Shaping a minibinder against a carboxyltransferase domain

The binder covered a broad surface of its target, a carboxyltransferase domain-containing protein. At one end, strands offered nonpolar side chains bordered by charges, and at the other, loops presented prolines and an aromatic ring. All structures here were computed, and every verdict on binding was a prediction from a modeled interface, not a measurement.

Target sequence: MTIYGKPKVRFVGGDAIHVDFCDEISLDCNRRVHAVYYAILNDLREGRVLDIVEAVPAYSSLTIFYDPRKVRHDSLTSYVSKVFEYVITQPLNELVKPRVFKIPVAYGGEFGPDFNDVLKITKLTAEEFIRIHTSKEYTCYMLGFTPGFLYLGDVDDRIAVPRLETPRTKIPAGSVGIAGKQTGLYGVESPGGWRLVGRTPIKTFDYRRTPPIPIKPGDLIRFYAIDCDEYLKLKDKFVDEVQ

Starting binder, 68 residues in four helices: SKEEIVEKEFNDFIKMMKADFFKKYTPLKLLKAFFQYFFTNAEMEGIDPDEETLNDLLKRLREEIKKR

Residues belong to the binder unless assigned to the target.

The first design, Phe22Val/Glu43Asp/Arg62Asn, likely diminished binding, according to the model. In helix 2, Phe22 had rested against target Phe145 and Pro191, whereas valine only grazed the ring. In helix 3, the shorter Asp43 lost a hydrogen bond to target Ser61, and in helix 4, Asn62 gave up the salt bridge to target Asp15. The starting sequence remained the working design.

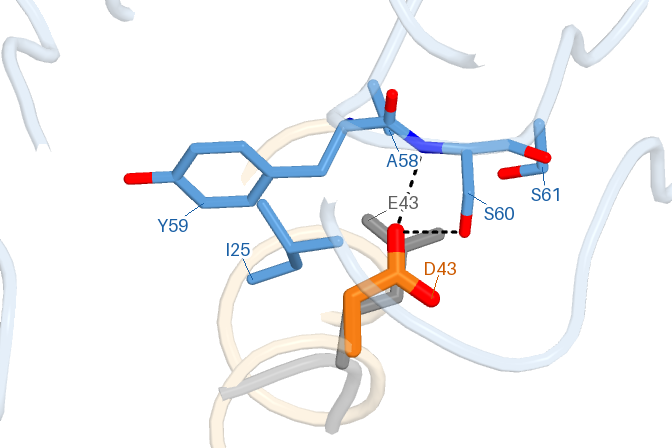
Glu43Asp is shown with the old side chain in gray, the new in orange, and target residues including Tyr59, Ser60 and Ser61 in blue. Here and below, any dashes link polar atoms that lie close in one sampled model; the description keeps to bonds found in a majority of the models.

Glu43Asp/Leu58Phe/Arg62Leu was expected to leave the complex about as stable as before, and was not kept. Phe58 in helix 4 covered target Val12 and Gly13, as leucine had. The bonds to target Ser61 and Asp15 disappeared again, now without evident cost, suggesting that losing Phe22 had caused the earlier decline.

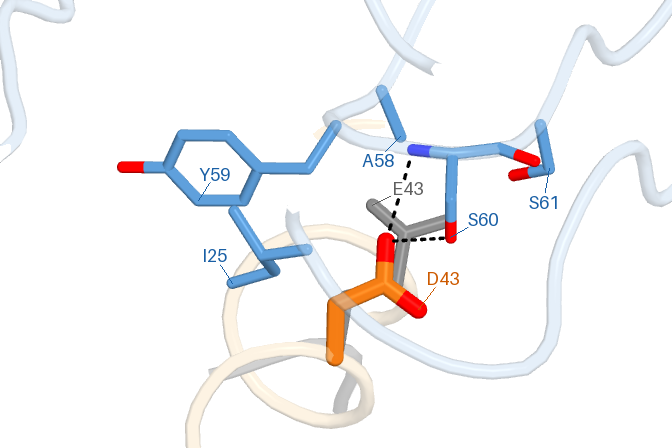
Glu43Asp is shown beside target Ile25, Tyr59, Ser60 and Ser61.

In the Phe39Val/Asn41Asp/Glu45Arg variant, predicted recognition of the target roughly equaled that of the working design, which stayed. All three edits lay in helix 3. Val39 still touched target His18 and added Ala58. Asp41 gained a salt bridge to target Arg163, while Arg45 replaced one with repulsion, so the charge changes may have canceled.

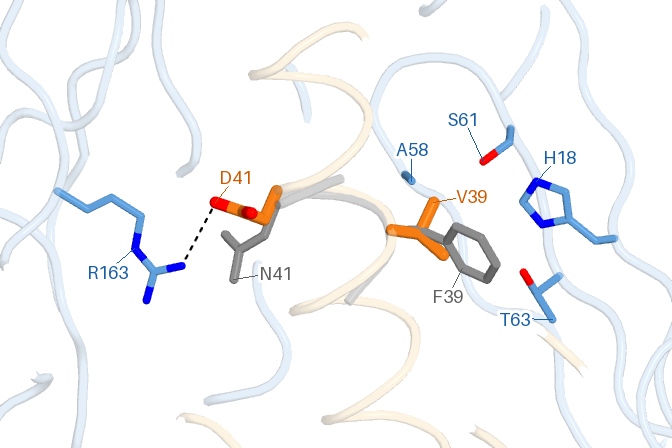
Phe39Val and Asn41Asp are shown with target His18, Ala58 and Arg163.

The likely effect of Asp12Glu/Phe21Leu/Thr40Leu was that modeled binding became neither stronger nor weaker. Glu12 in helix 1 loosened its contact with target Pro167, and Leu21 in helix 2 lost target Val188 and Pro191. Leu40 in helix 3 exchanged target Ala58 for Met142. These edits were set aside.

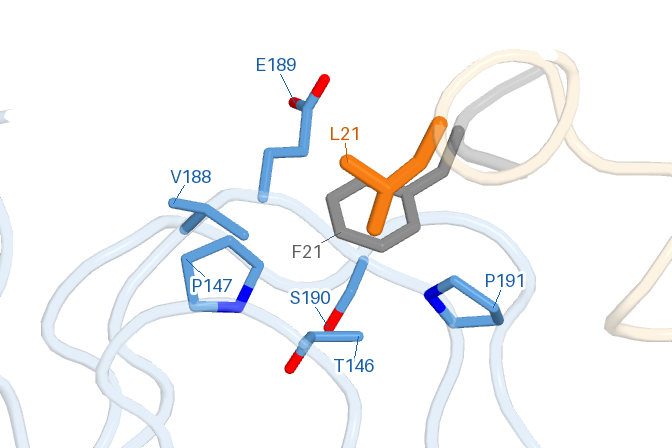
Phe21Leu is shown among target Thr146, Val188, Ser190 and Pro191.

What Lys15Phe/Ala19Ser did to predicted binding was strengthen it. Lys15 in helix 1 had lacked a steady partner, but phenylalanine lay against target Pro167 and Thr169, and Ser19 in the following loop also reached that threonine. Aromatic rings stack well on proline, a plausible source of the gain, although neither edit was tested alone. Both entered the working design.

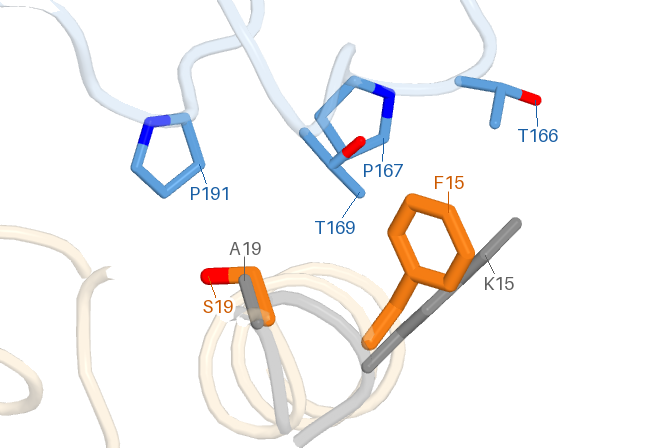
Lys15Phe and Ala19Ser are shown with target Pro167, Thr169 and Pro191.

By the model's account, Glu9Phe/Asn55Tyr/Arg62Asn likely had little effect on binding. Phe9 in helix 1 and Asn62 gave up salt bridges to target Arg163 and Asp15, respectively, and Tyr55 in helix 4 lost a hydrogen bond to the backbone of target Gly13. These polar links may have contributed little because water competes for them. The working design was unchanged.

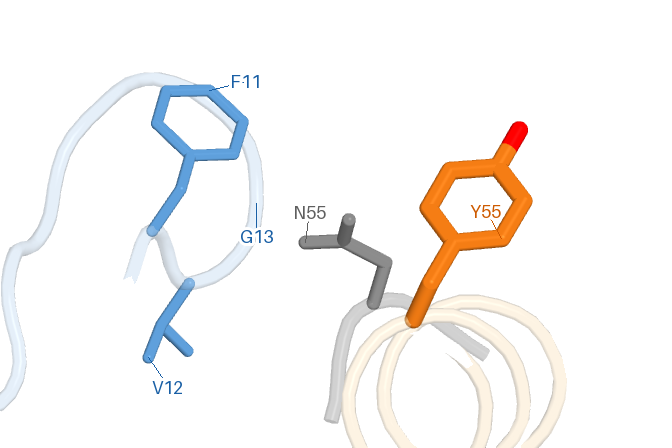
Asn55Tyr is shown near target Phe11, Val12 and Gly13.

Thr40Ala/Asn55Thr/Arg62Lys was expected to strengthen the complex and was carried forward. Ala40 no longer touched target Ala58 but still fitted against Tyr59, Met142 and Tyr151, a largely nonpolar site that may suit a methyl group better than threonine. Thr55 kept the hydrogen bond to target Gly13 and added packing there, while Lys62 preserved the salt bridge. Their separate contributions were unresolved.

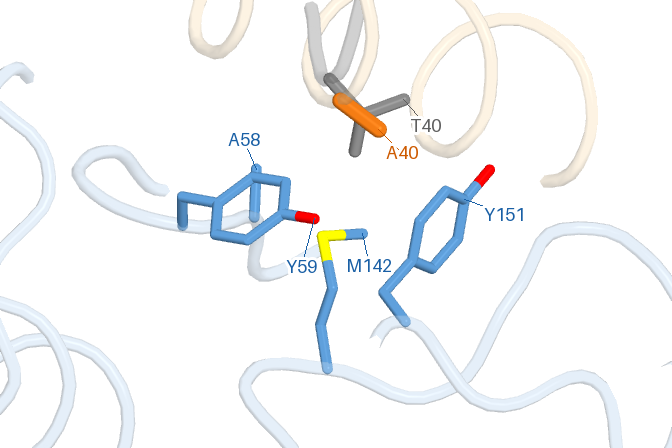
Thr40Ala is shown among target Ala58, Tyr59, Met142 and Tyr151.

In the Phe39Ser/Asp50Trp/Glu51Leu variant, computed recognition was poorer than in the working design. Ser39 lost contact with target His18. In helix 4, Glu51 had lain along target Arg10 and Phe11 and hydrogen-bonded to the latter's backbone, but leucine did neither. New packing from loop residue Trp50 onto target Arg10 and His18 apparently could not compensate, and the edits were dropped.

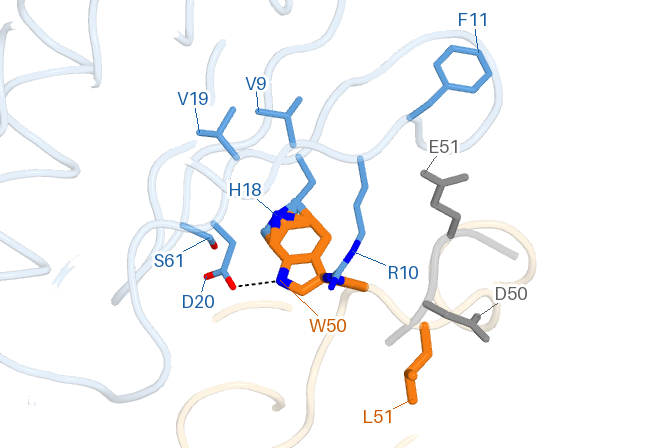
Asp50Trp and Glu51Leu are shown with target Arg10, Phe11 and His18.

The likely effect of Phe21Leu/Met44Gln/Lys62Arg was stronger predicted binding, and all three edits were kept. Gln44 in helix 3 retained methionine's contacts with target Tyr59 and Gln182 and added Ile25, so an amide may have suited this partly polar site. Leu21 gave up target Glu189 and Pro191, while Arg62 maintained the salt bridge. Elsewhere, Tyr25 regained a hydrogen bond to the backbone of target Phe145. No single edit could be credited.

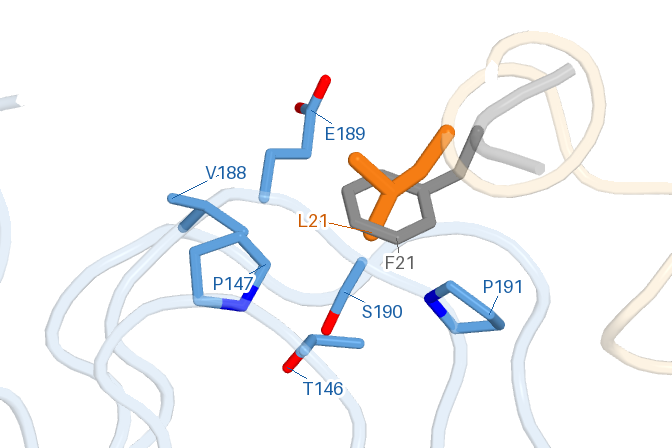
Phe21Leu is shown beside target Thr146, Val188, Glu189, Ser190 and Pro191.

What Phe15Glu/Ala40Thr/Gln44Met did to modeled binding was weaken it, so the working design stood. Glu15 lost the ring's contacts with target Pro167 and Thr169, and Met44 traded target Ile25 and Gln182 for Ala179. Thr40 reached target Ala58 again, possibly a sign of crowding.

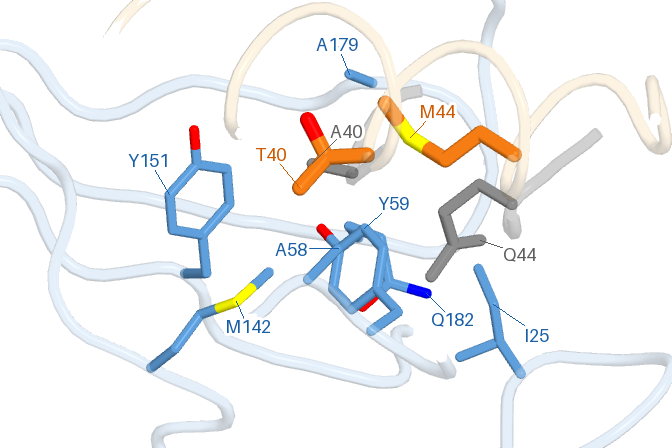
Ala40Thr and Gln44Met are shown with target Ile25, Ala58, Tyr59 and Gln182.

From what the model indicated, Glu9Asp/Ala40Val/Leu58Met likely diminished binding, and it was discarded. Asp9 kept the salt bridge to target Arg163, and Met58 kept leucine's contacts with target Val12 and Phe65. Suspicion therefore fell on Val40, which gained target Ala58 and lost Met142. Like threonine, valine branches next to the backbone and may have fitted awkwardly.

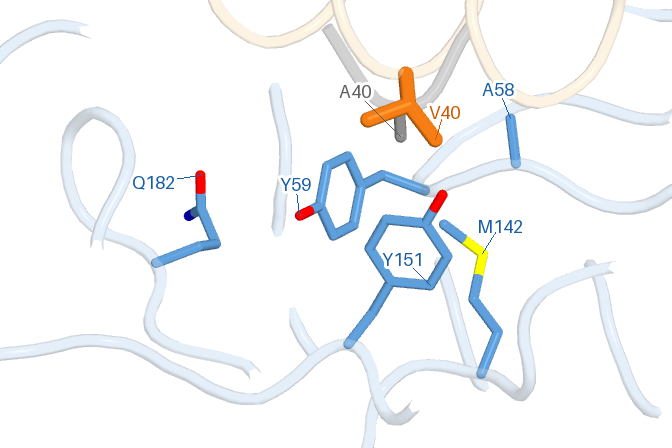
Ala40Val is shown among target Ala58, Tyr59, Met142 and Tyr151.

Phe15Glu/Ser19Ala/Gln44Met was expected to leave the strength of the complex essentially unchanged, and was not adopted. Glu15 again lost its predecessor's contacts, Ala19 touched target Pro191 as serine had, and Met44 exchanged target Ile25 for Trp194. Since Phe15Glu and Gln44Met were tolerated here, Ala40Thr was the likelier cause of the decline when it accompanied them. The contacts did not explain why Phe15 and Ser19 now seemed dispensable.

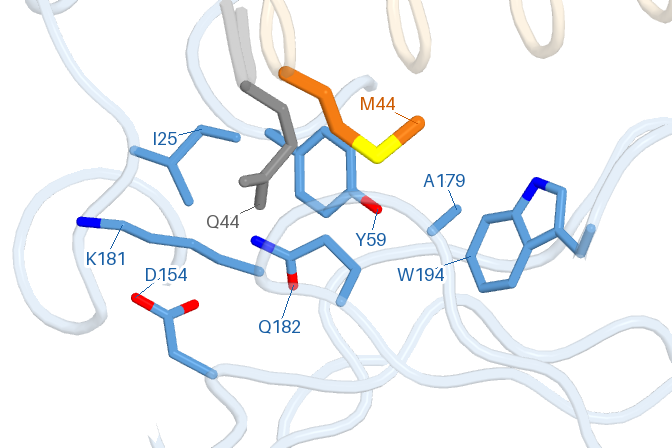
Gln44Met is shown near target Ile25, Tyr59, Gln182 and Trp194.

In the Glu9Arg/Gln36Leu/Asn41Asp variant, predicted recognition fell below that of the working design, which was retained. Arg9 put a positive charge beside target Arg163, and Tyr37 lost its hydrogen bond to that arginine, although Asp41 formed a salt bridge with it. Leu36 in helix 3 traded target Phe145 for Tyr151 and lacked the amide that had bonded to the target backbone in some earlier models. Either repulsion or the missing amide could have been responsible.

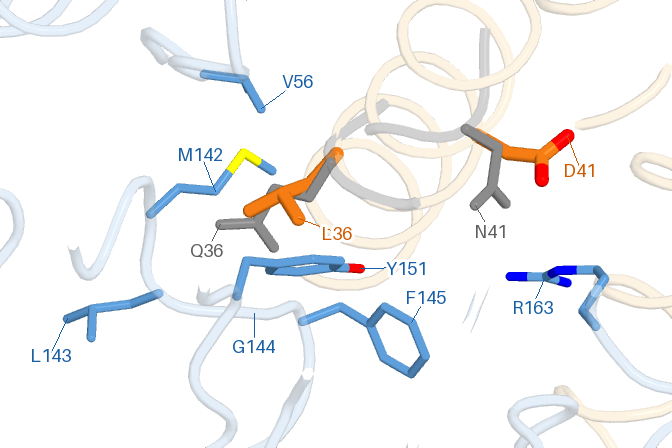
Gln36Leu and Asn41Asp are shown with target Met142, Phe145, Tyr151 and Arg163.

The likely effect of Glu9Gln/Tyr25Phe/Asp50Thr was that computed binding stayed about level. Gln9 lost the salt bridge to target Arg163, again suggesting that it was optional. In the loops, Phe25 replaced the hydrogen bond to target Phe145 with packing against Pro147, and Thr50, like aspartate, only brushed target Arg10. None of these edits was kept.

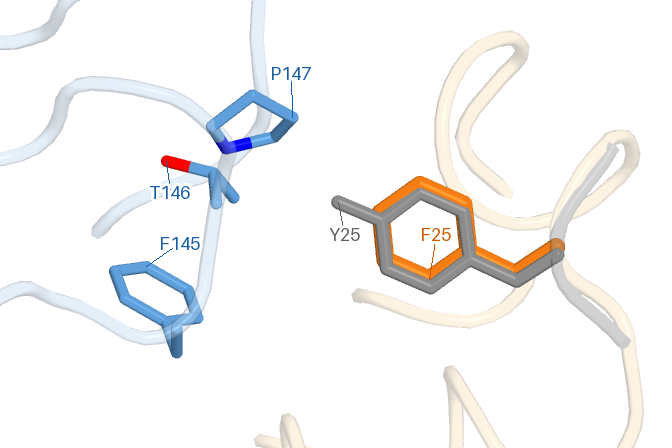
Tyr25Phe is shown beside target Phe145, Thr146 and Pro147.

What Met16Asn/Glu51Trp did to predicted binding was weaken it greatly. Met16 in helix 1 had nestled among target Phe145, Pro167 and Pro191. The shorter asparagine lost target Pro167 and placed a polar group against nonpolar rings. Trp51 lost contact with target Arg10 and the hydrogen bond to the Phe11 backbone. Disturbing both ends of the interface may explain the size of the decline, and the edits were rejected.

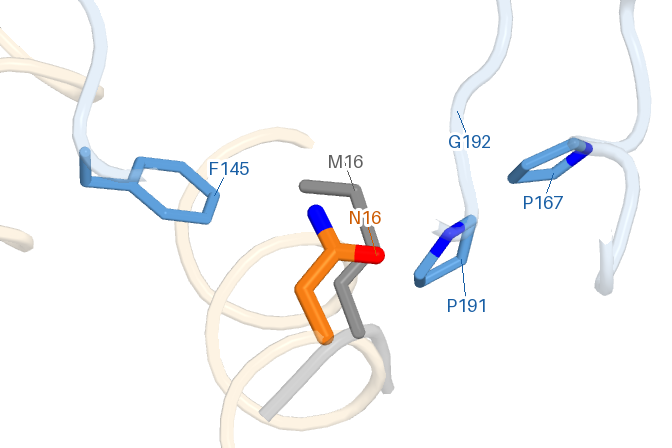
Met16Asn is shown among target Phe145, Pro167 and Pro191.

The best design overall thus carried Lys15Phe/Ala19Ser/Phe21Leu/Thr40Ala/Met44Gln/Asn55Thr, with position 62 back at arginine. It was predicted to bind far better than the starting design, with a confidently modeled interface.

Final sequence: SKEEIVEKEFNDFIFMMKSDLFKKYTPLKLLKAFFQYFFANAEQEGIDPDEETLTDLLKRLREEIKKR

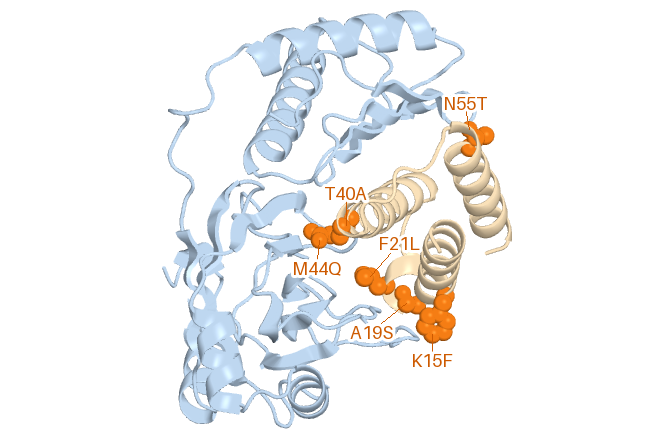
The final complex is shown with the target in pale blue, the binder in pale orange, and side chains that differ from the start as orange spheres.

Because edits always came in groups, the preferences at single positions remained inferences. At the target's loops, the predictions favored substantial nonpolar side chains, Met16 and Phe22, against target Phe145 and Pro191. Phe15, Ser19 and Leu21 were compatible neighbors, though none was shown to be essential. In the center, the predictions favored a small Ala40 between the polar Gln36 and Gln44, with an acid at position 43 hydrogen-bonding to target Ser60. Along the strands, they favored a nonpolar residue at 39 against target His18, Glu51 reaching the backbone of target Phe11, and Thr55 beside target Gly13.

The salt bridges from positions 9 and 62 appeared expendable. The choices the predictions argued against were threonine or valine at 40, a short polar residue at 16 or 39, a small residue at 22, a nonpolar replacement at 36 or 51, and a positive charge at 9 facing target Arg163.